A surface that sets greasy side chains among charged ones poses a double problem: a binder must cover the nonpolar parts closely while giving each charge it buries a partner to replace water. The target here is L-rhamnose mutarotase from Pseudomonadota, the site is mostly helical, and the binder is a nanobody. Every structure and outcome below is predicted by computation, and none has been measured.

Target sequence: MPRRYYALDLRDDDAAIAEYERLHQPGNVWPEIAATIHASGIEEMEIFRTGNRLVMVVQVPDDYDVPIKRQVDDPMTHAWEALMDRYQQRLPWAETGQKWVPMARIFSLAETLSAGLSGKKT

Starting nanobody: EVQLVESGGGLVQAGGSLRLSCVASGITVSDHALAWYRQPPGNERDWVATIIDDSLFYADSVKGRFTVSRDNAKNTLYLQMNSLEPEDTATYYCWDMEEIIWGQGTLVTVSS

Co-folded model of the target and the binder:
């Protein structure tokens, strides 16, 4: 699967949300963080917000077999995560030590259509 | 207005020590994520160390030799550099990671 989906919250505080967004704009994201993500083999990473809820979408190569959050264990990434802790809020079902929680796909139209068509004809 | 002013650079023999200072105005150093960077001659700036909410992070190349600290009364960030090597020769910069503001830099030259 070429994409992975993760959820996390921000503190439900307008100032925290605004600052989080500002720090993720081009020119404000630490260049070392962007470079580290790219060097790890991640092809694309996007973060979407609605209210205080975030969804992160990560595109990886087909043969990518490394956990996203552990593939980069360097001091700069840890420093960035420590700064992000000021604005982020763990989901109620997150495991101890977990920030970004993996999301399961619960519906695929293509799979549904494919399964229905194949099962009915032959 | 945010300003960061580095000082304490100079010429030092290999194996020696130096302490750099970064005096801040317009911010409170204990409230901000702050970093040290360095730019070797003819090269790009490299991250050295970061302090956030009393958490300390170091580049592998300086870990165990360099120490970051703050003096809140003087609104000053420090970089204590020990066991200096010629490869540590660079202009050292203080950086406010939240305001995205750099200091002017202080030159450190480590001779063989």
């Amino acid at each position: 699967m070429p994409r992975r989906y993760y959820a996390l919250d921000l503190r439900d505080d307008d100032a925290a949300i605004a600052e989080y967004e500002r720090l993720h704009q081009p020119g404000n994201v630490w260049p070392e963080i962007a470079a580290t993500i790219h060097a790890s083999g991640i092809e694309e990473m996007e973060i979407f917000r609605t209210g205080n809820r975030l969804v992160m979408v990560v595109q990886v190569p087909d043969d990518y077999d490394v956990p996203i959050k552990r593939q980069v264990d360097d001091p700069m990434t840890h420093a960035w995560e420590a700064l992000m802790d000021r604005y982020q809020q763990r989901l109620p079902w997150a495991e101890t030590g977990q920030k970004w929680v993996p999301m399961a796909r619960i519906f695929s139209l293509a799979e549904t259509l494919s399964a229905g068509l194949s099962g009915k004809k032959t | 207005e945010v300003q960061l002013v580095e000082s304490g650079g100079g010429l030092v023999q290999a194996g020696g020590s130096l302490r750099l200072s970064c005096v801040a105005s317009g911010i409170t150093v204990s409230d901000h994520a702050l970093a040290w960077y360095r730019q070797p001659p003819g090269n790009e700036r490299d991250w050295v160390a970061t302090i956030i909410d009393d958490s300390l992070f170091y580049a592998d190349s300086v870990k165990g030799r360099f120490t970051v600290s703050r003096d809140n009364a003087k609104n000053t960030l420090y970089l204590q550099m020990n066991s200096l090597e010629p490869e540590d020769t660079a202009t050292y910069y203080c950086w406010d990671m939240e305001e995205i503001i750099w200091g002017q830099g202080t030159l450190v030259t480590v001779s063989s």

Residues are numbered consecutively along each chain, not by an antibody scheme. Replacements are always in the binder, and each variant is built on the best design so far and compared with it. At first that is the starting nanobody, which the model cannot place reliably on the target.

My read on M97→R with I100→L, both in CDR3, is a probable loss in predicted affinity. One adds a positive charge and the other shifts a hydrocarbon branch. With no dependable pose before or after, contacts cannot explain the result.

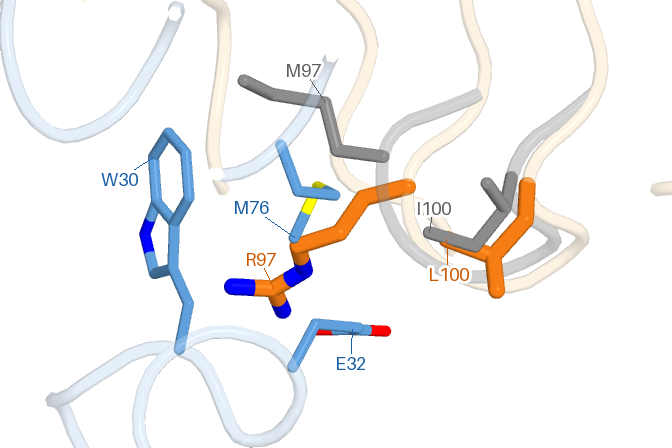
M97→R and I100→L near target W30, E32 and M76, with the old binder laid onto the new pose, old side chains gray, new ones orange and target residues blue. Only one of the repeated predictions is pictured each time, with dashes for its possible hydrogen bonds; the text follows the consensus of the predictions, so the two can differ.

For D53→N in CDR2 with I100→R in CDR3, the computed call is unfavorable. Removing an acid and adding a base makes the binder more positive, but its placement remains uncertain, and neither replacement can be singled out.

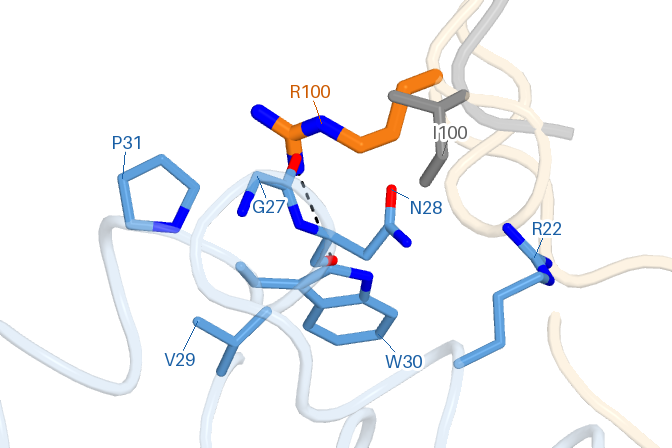
I100→R with target R22, G27, N28 and W30.

F57→Q with Y58→L is predicted to disfavor binding. Two neighboring CDR2 rings give way to an amide and an aliphatic chain, and there is still no trustworthy interface to inspect.

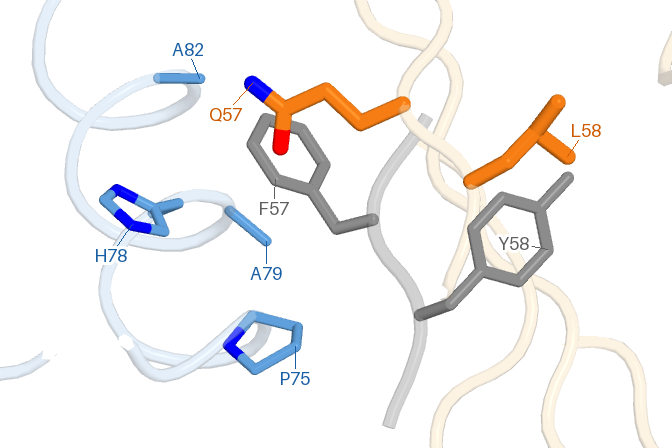
F57→Q and Y58→L with target P75, H78, A79 and A82.

By the model's reckoning, the variant with F57→W and M97→V is a weaker binder than the best design so far. The CDR2 ring grows while a flexible CDR3 side chain becomes short and branched. The pose stays unresolved.

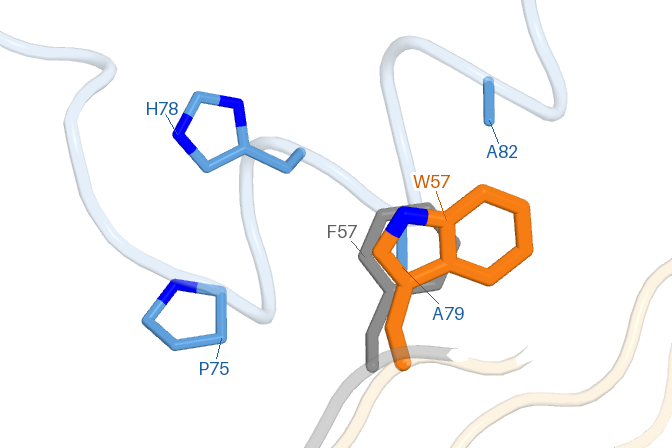
F57→W with target P75, H78, A79 and A82.

I52→T in CDR2 appears detrimental to predicted binding. Threonine keeps the branch near the backbone but is smaller and carries a hydroxyl. Lost nonpolar surface could matter, though without a settled pose that is a guess.

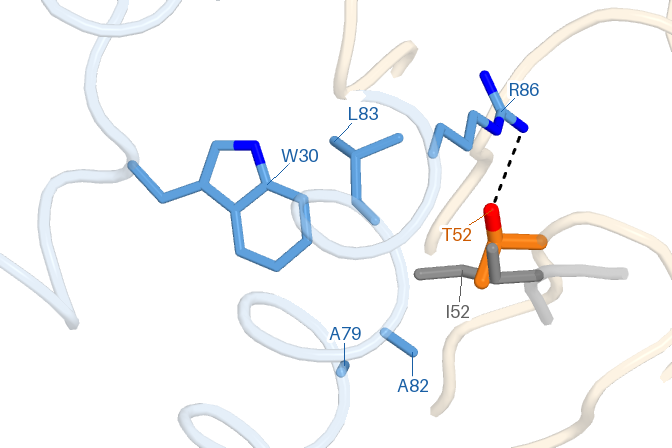
I52→T with target W30, A79, A82, L83 and R86.

The calculation places F57→I with E98→A below the best design so far. CDR2 loses a ring and CDR3 an acid, and again no reliable contacts tell us why.

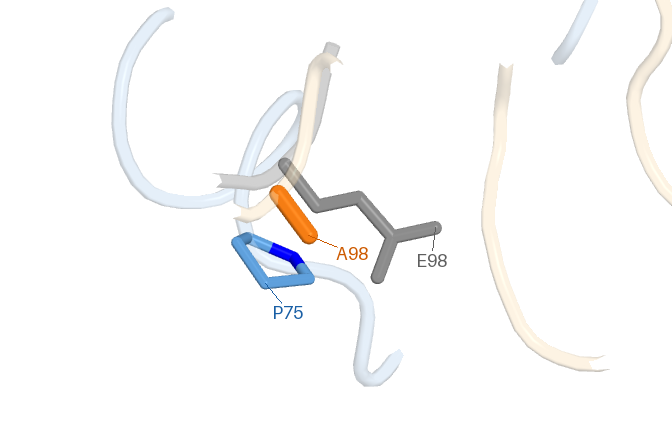
E98→A near target P75, with the old binder laid onto the new pose.

I read F57→N as a likely drop in modelled affinity. Here the phenyl ring alone is exchanged, for a small polar amide, so the loss belongs to this position even though the docking is too uncertain to interpret.

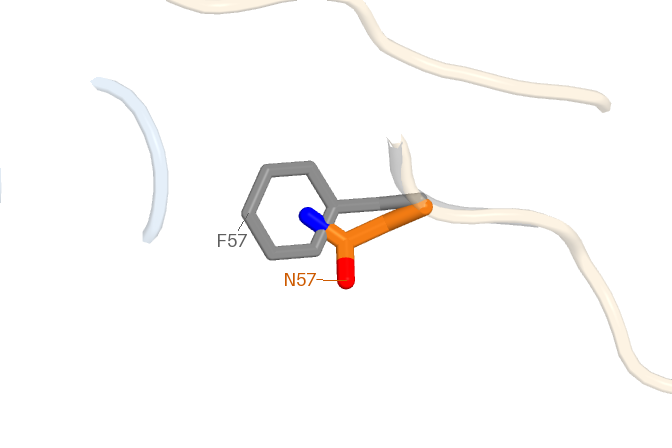
F57→N, with the old binder laid onto the new pose and no target residue close enough to draw.

The predicted effect of I100→T is unfavorable. This CDR3 side chain becomes smaller and more polar, yet the binder finds no convincing position. The starting sequence remains the best design so far.

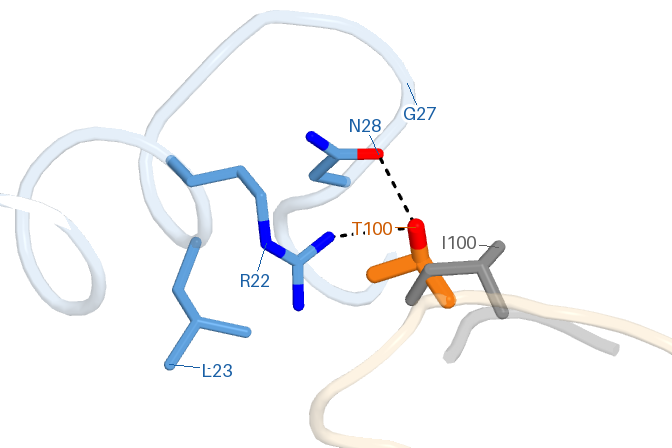
I100→T with target R22, L23, G27 and N28.

W95→F, at the base of CDR3, favors binding in the prediction and is carried forward. The binder now has a pose we can read, although F95 itself makes no consistent contact with the target. The benefit is presumably indirect: a smaller ring may let the loop or its neighbors settle differently.

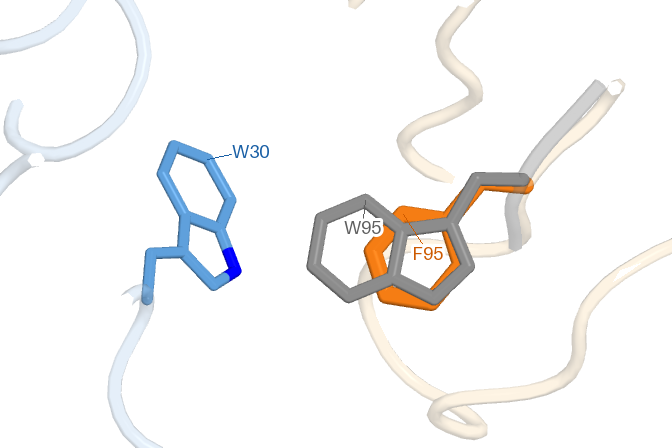
W95→F with target W30.

The model makes the E99→R variant a stronger binder than the best design so far, and it is kept. In CDR3, E99 only grazed target R22. R99 forms a salt bridge with target E19, and binder M97 gains packing against target M76. The arginine also lies near the like charge of R22, so I infer that the gains outweigh some repulsion.

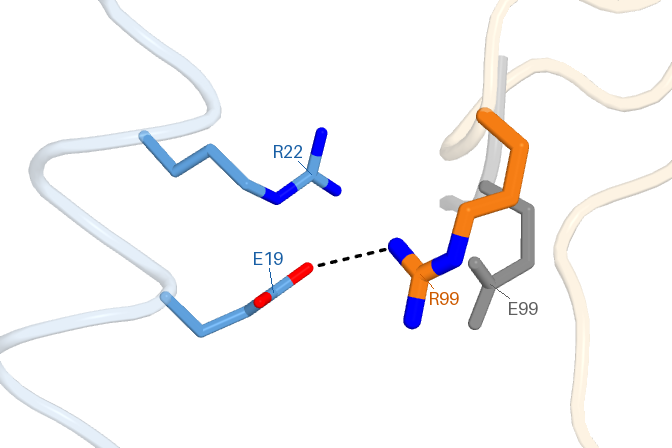
E99→R with target E19 and R22.

F57→Y looks detrimental to computed binding. Both rings rest on target H78, A79 and A82, so the contacts do not explain the loss. One possibility is that the added hydroxyl gives up water without finding a partner.

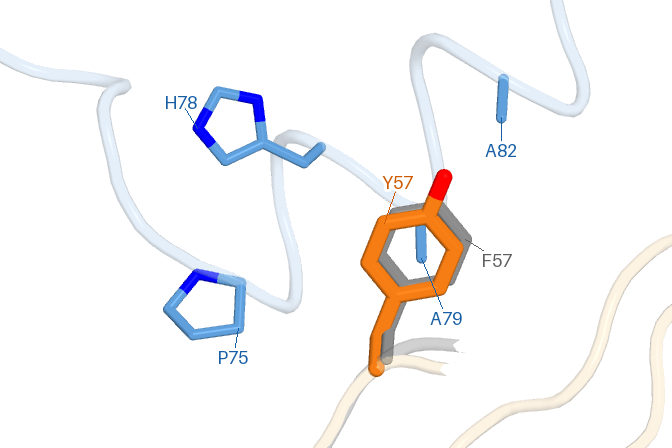
F57→Y with target P75, H78, A79 and A82.

The prediction puts I52→V with S55→K above the best design so far, and both CDR2 replacements stay. I52 lay against target A79 and L83, whereas V52 meets A82 and L83. S55 had no lasting contact, but K55 forms a salt bridge with target D85. Binder A33 also comes to rest on L83. Valine has threonine's shape without its hydroxyl, which may suit this nonpolar patch, but the credit cannot be divided between valine and lysine.

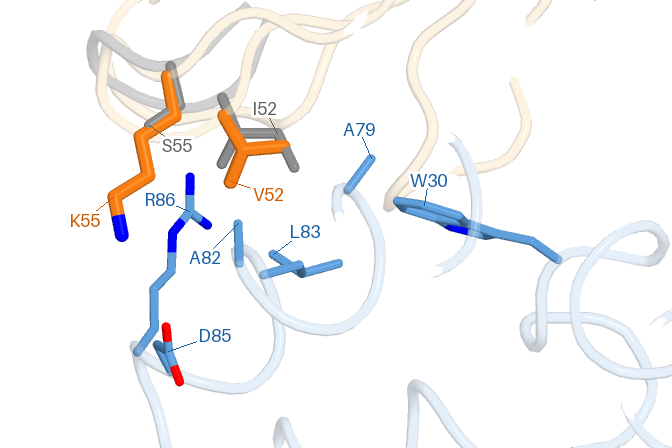
I52→V and S55→K with target A79, A82, L83 and D85.

My read on T50→L with F57→Q is a large loss in predicted affinity. In CDR2, T50 sat on target A79 and F57 covered H78, A79 and A82; now the model cannot place the binder with confidence. Leucine may crowd the helix, or glutamine may cover it poorly, or both.

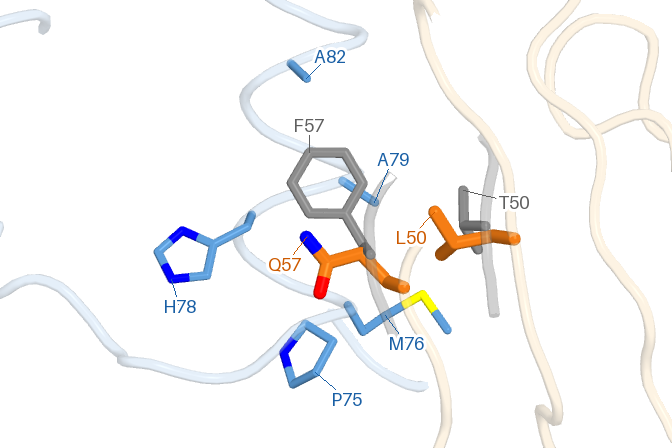
T50→L and F57→Q with target M76, H78, A79 and A82.

For D31→Y in CDR1 with D53→Q in CDR2, the modelled verdict is unfavorable. Binder position 31 keeps its backbone hydrogen bond to target R86. D53 both packed against that arginine and formed a salt bridge with it, while neutral Q53 only brushes it. The bridge from binder K55 to target D85 also goes. Lost charge pairing is a plausible cause, though the tyrosine may contribute.

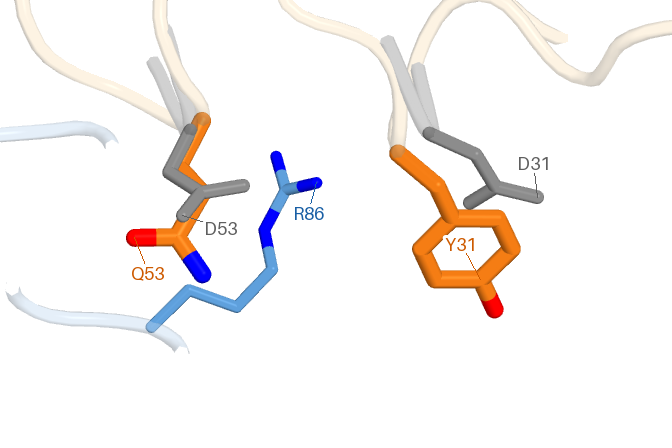
D31→Y and D53→Q with target R86.

F57→Y with R99→E is expected to disfavor binding. The ring keeps its three target partners, but E99 has no stable contact, giving up the bridge to target E19 along with the repulsion from R22. Binder K55 again loses target D85. The result agrees with the earlier single replacements at both positions.

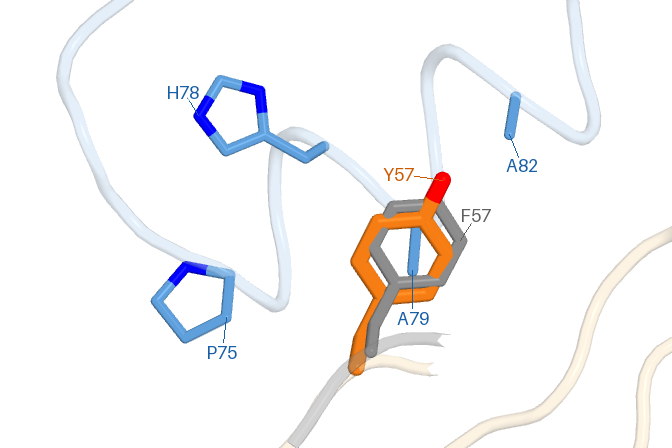
F57→Y with target P75, H78, A79 and A82.

As the model sees it, the H32→R variant binds about as well as the best design so far, and it is not adopted. Either CDR1 side chain makes only glancing contact with target R86. Binder R99 gains packing on target R22 while binder A33 loses it on L83, changes that may cancel.

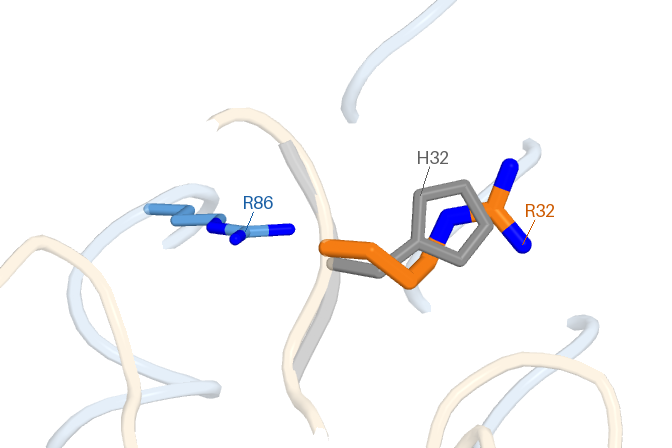
H32→R with target R86.

D53→E appears inconsequential for predicted binding, so aspartate stays. The longer acid loses the packing against target R86 but preserves the salt bridge. Set beside the variant containing Q53, this suggests that charge matters more here than length.

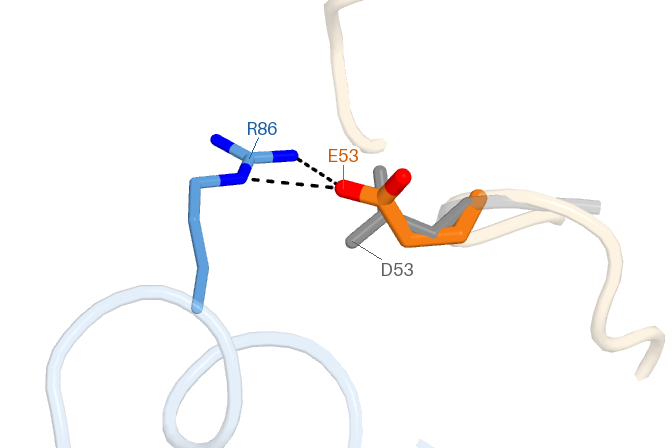
D53→E with target R86.

Computation ranks T50→V with I100→N above the best design so far, and both are retained. Exchanging a hydroxyl for a methyl lets V50 pack on target M76 as well as A79. I100 simply leaned on target N28, whereas N100 hydrogen bonds to N28 and to the backbone of G27. Each side chain seems matched to its surroundings, nonpolar on the helix and an amide at the loop, but neither is tested alone.

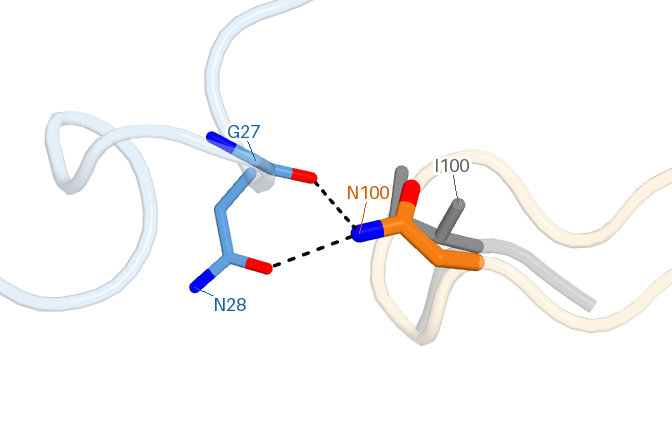
I100→N with target G27 and N28.

I take D31→W to be a probable loss in computed affinity, and it is set aside. The backbone hydrogen bond to target R86 disappears, and tryptophan finds no regular contact in return. Since tyrosine preserved that bond, a ring alone does not break it; the larger indole may displace CDR1.

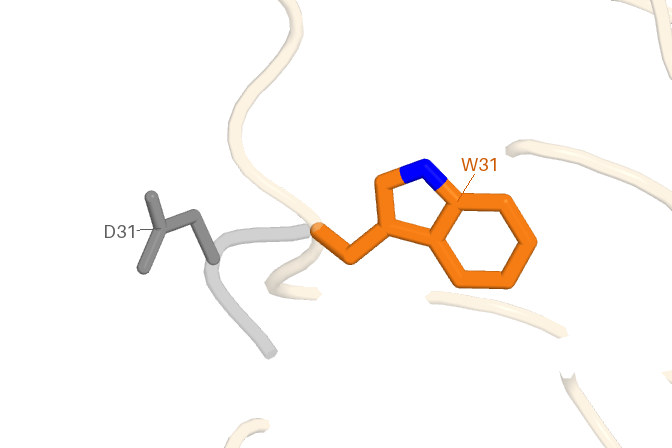
D31→W, with no target residue close enough to draw.

The best design overall therefore carries T50→V, I52→V, S55→K, W95→F, E99→R and I100→N. It is predicted to bind far better than the start, with a confidently modelled interface.

Final nanobody: EVQLVESGGGLVQAGGSLRLSCVASGITVSDHALAWYRQPPGNERDWVAVIVDDKLFYADSVKGRFTVSRDNAKNTLYLQMNSLEPEDTATYYCFDMERNIWGQGTLVTVSS

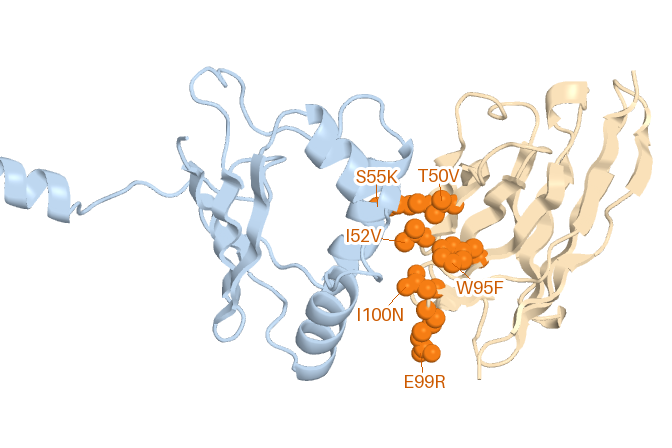
The whole final complex, with the target pale blue, the binder pale orange and the side chains that differ from the start as orange spheres.

The predictions favor a nonpolar cover for the target helix running from P75 to L83. Binder V50 meets M76 and A79, V52 meets A79, A82 and L83, A33 meets L83, and F57 lies across H78, A79 and A82. Framework W47 covers P75 and M76, while M97 packs on M76 and W30 and hydrogen bonds to W30 through its backbone. Compact hydrophobic side chains suit binder positions 50 and 52, and phenylalanine suits 57, where every variant with a substitute fares worse. Phenylalanine is also preferred to tryptophan at 95, apparently indirectly.

Around that patch, the models favor polar partners. Target R86 takes salt bridges from binder D53 and E98 and a backbone hydrogen bond from D31; either acid serves at 53. Binder N100 hydrogen bonds to the target's G27 and N28, and framework Y37 to its E32. Arginine is favored over glutamate at binder 99, and lysine at 55 arrives in a favored pair, but their bridges to target E19 and D85 are absent from the final model, so treat those as less secure. Like charges also remain close, binder R99 to target R22 and binder E98 to target E19.

The predictions argue against tryptophan at binder 31, threonine at 52 or 100 in the starting background, and added polarity at 57. Less firmly, because these come only in pairs, they discourage leucine at 50 and a neutral amide at 53, where an acid otherwise faces target R86.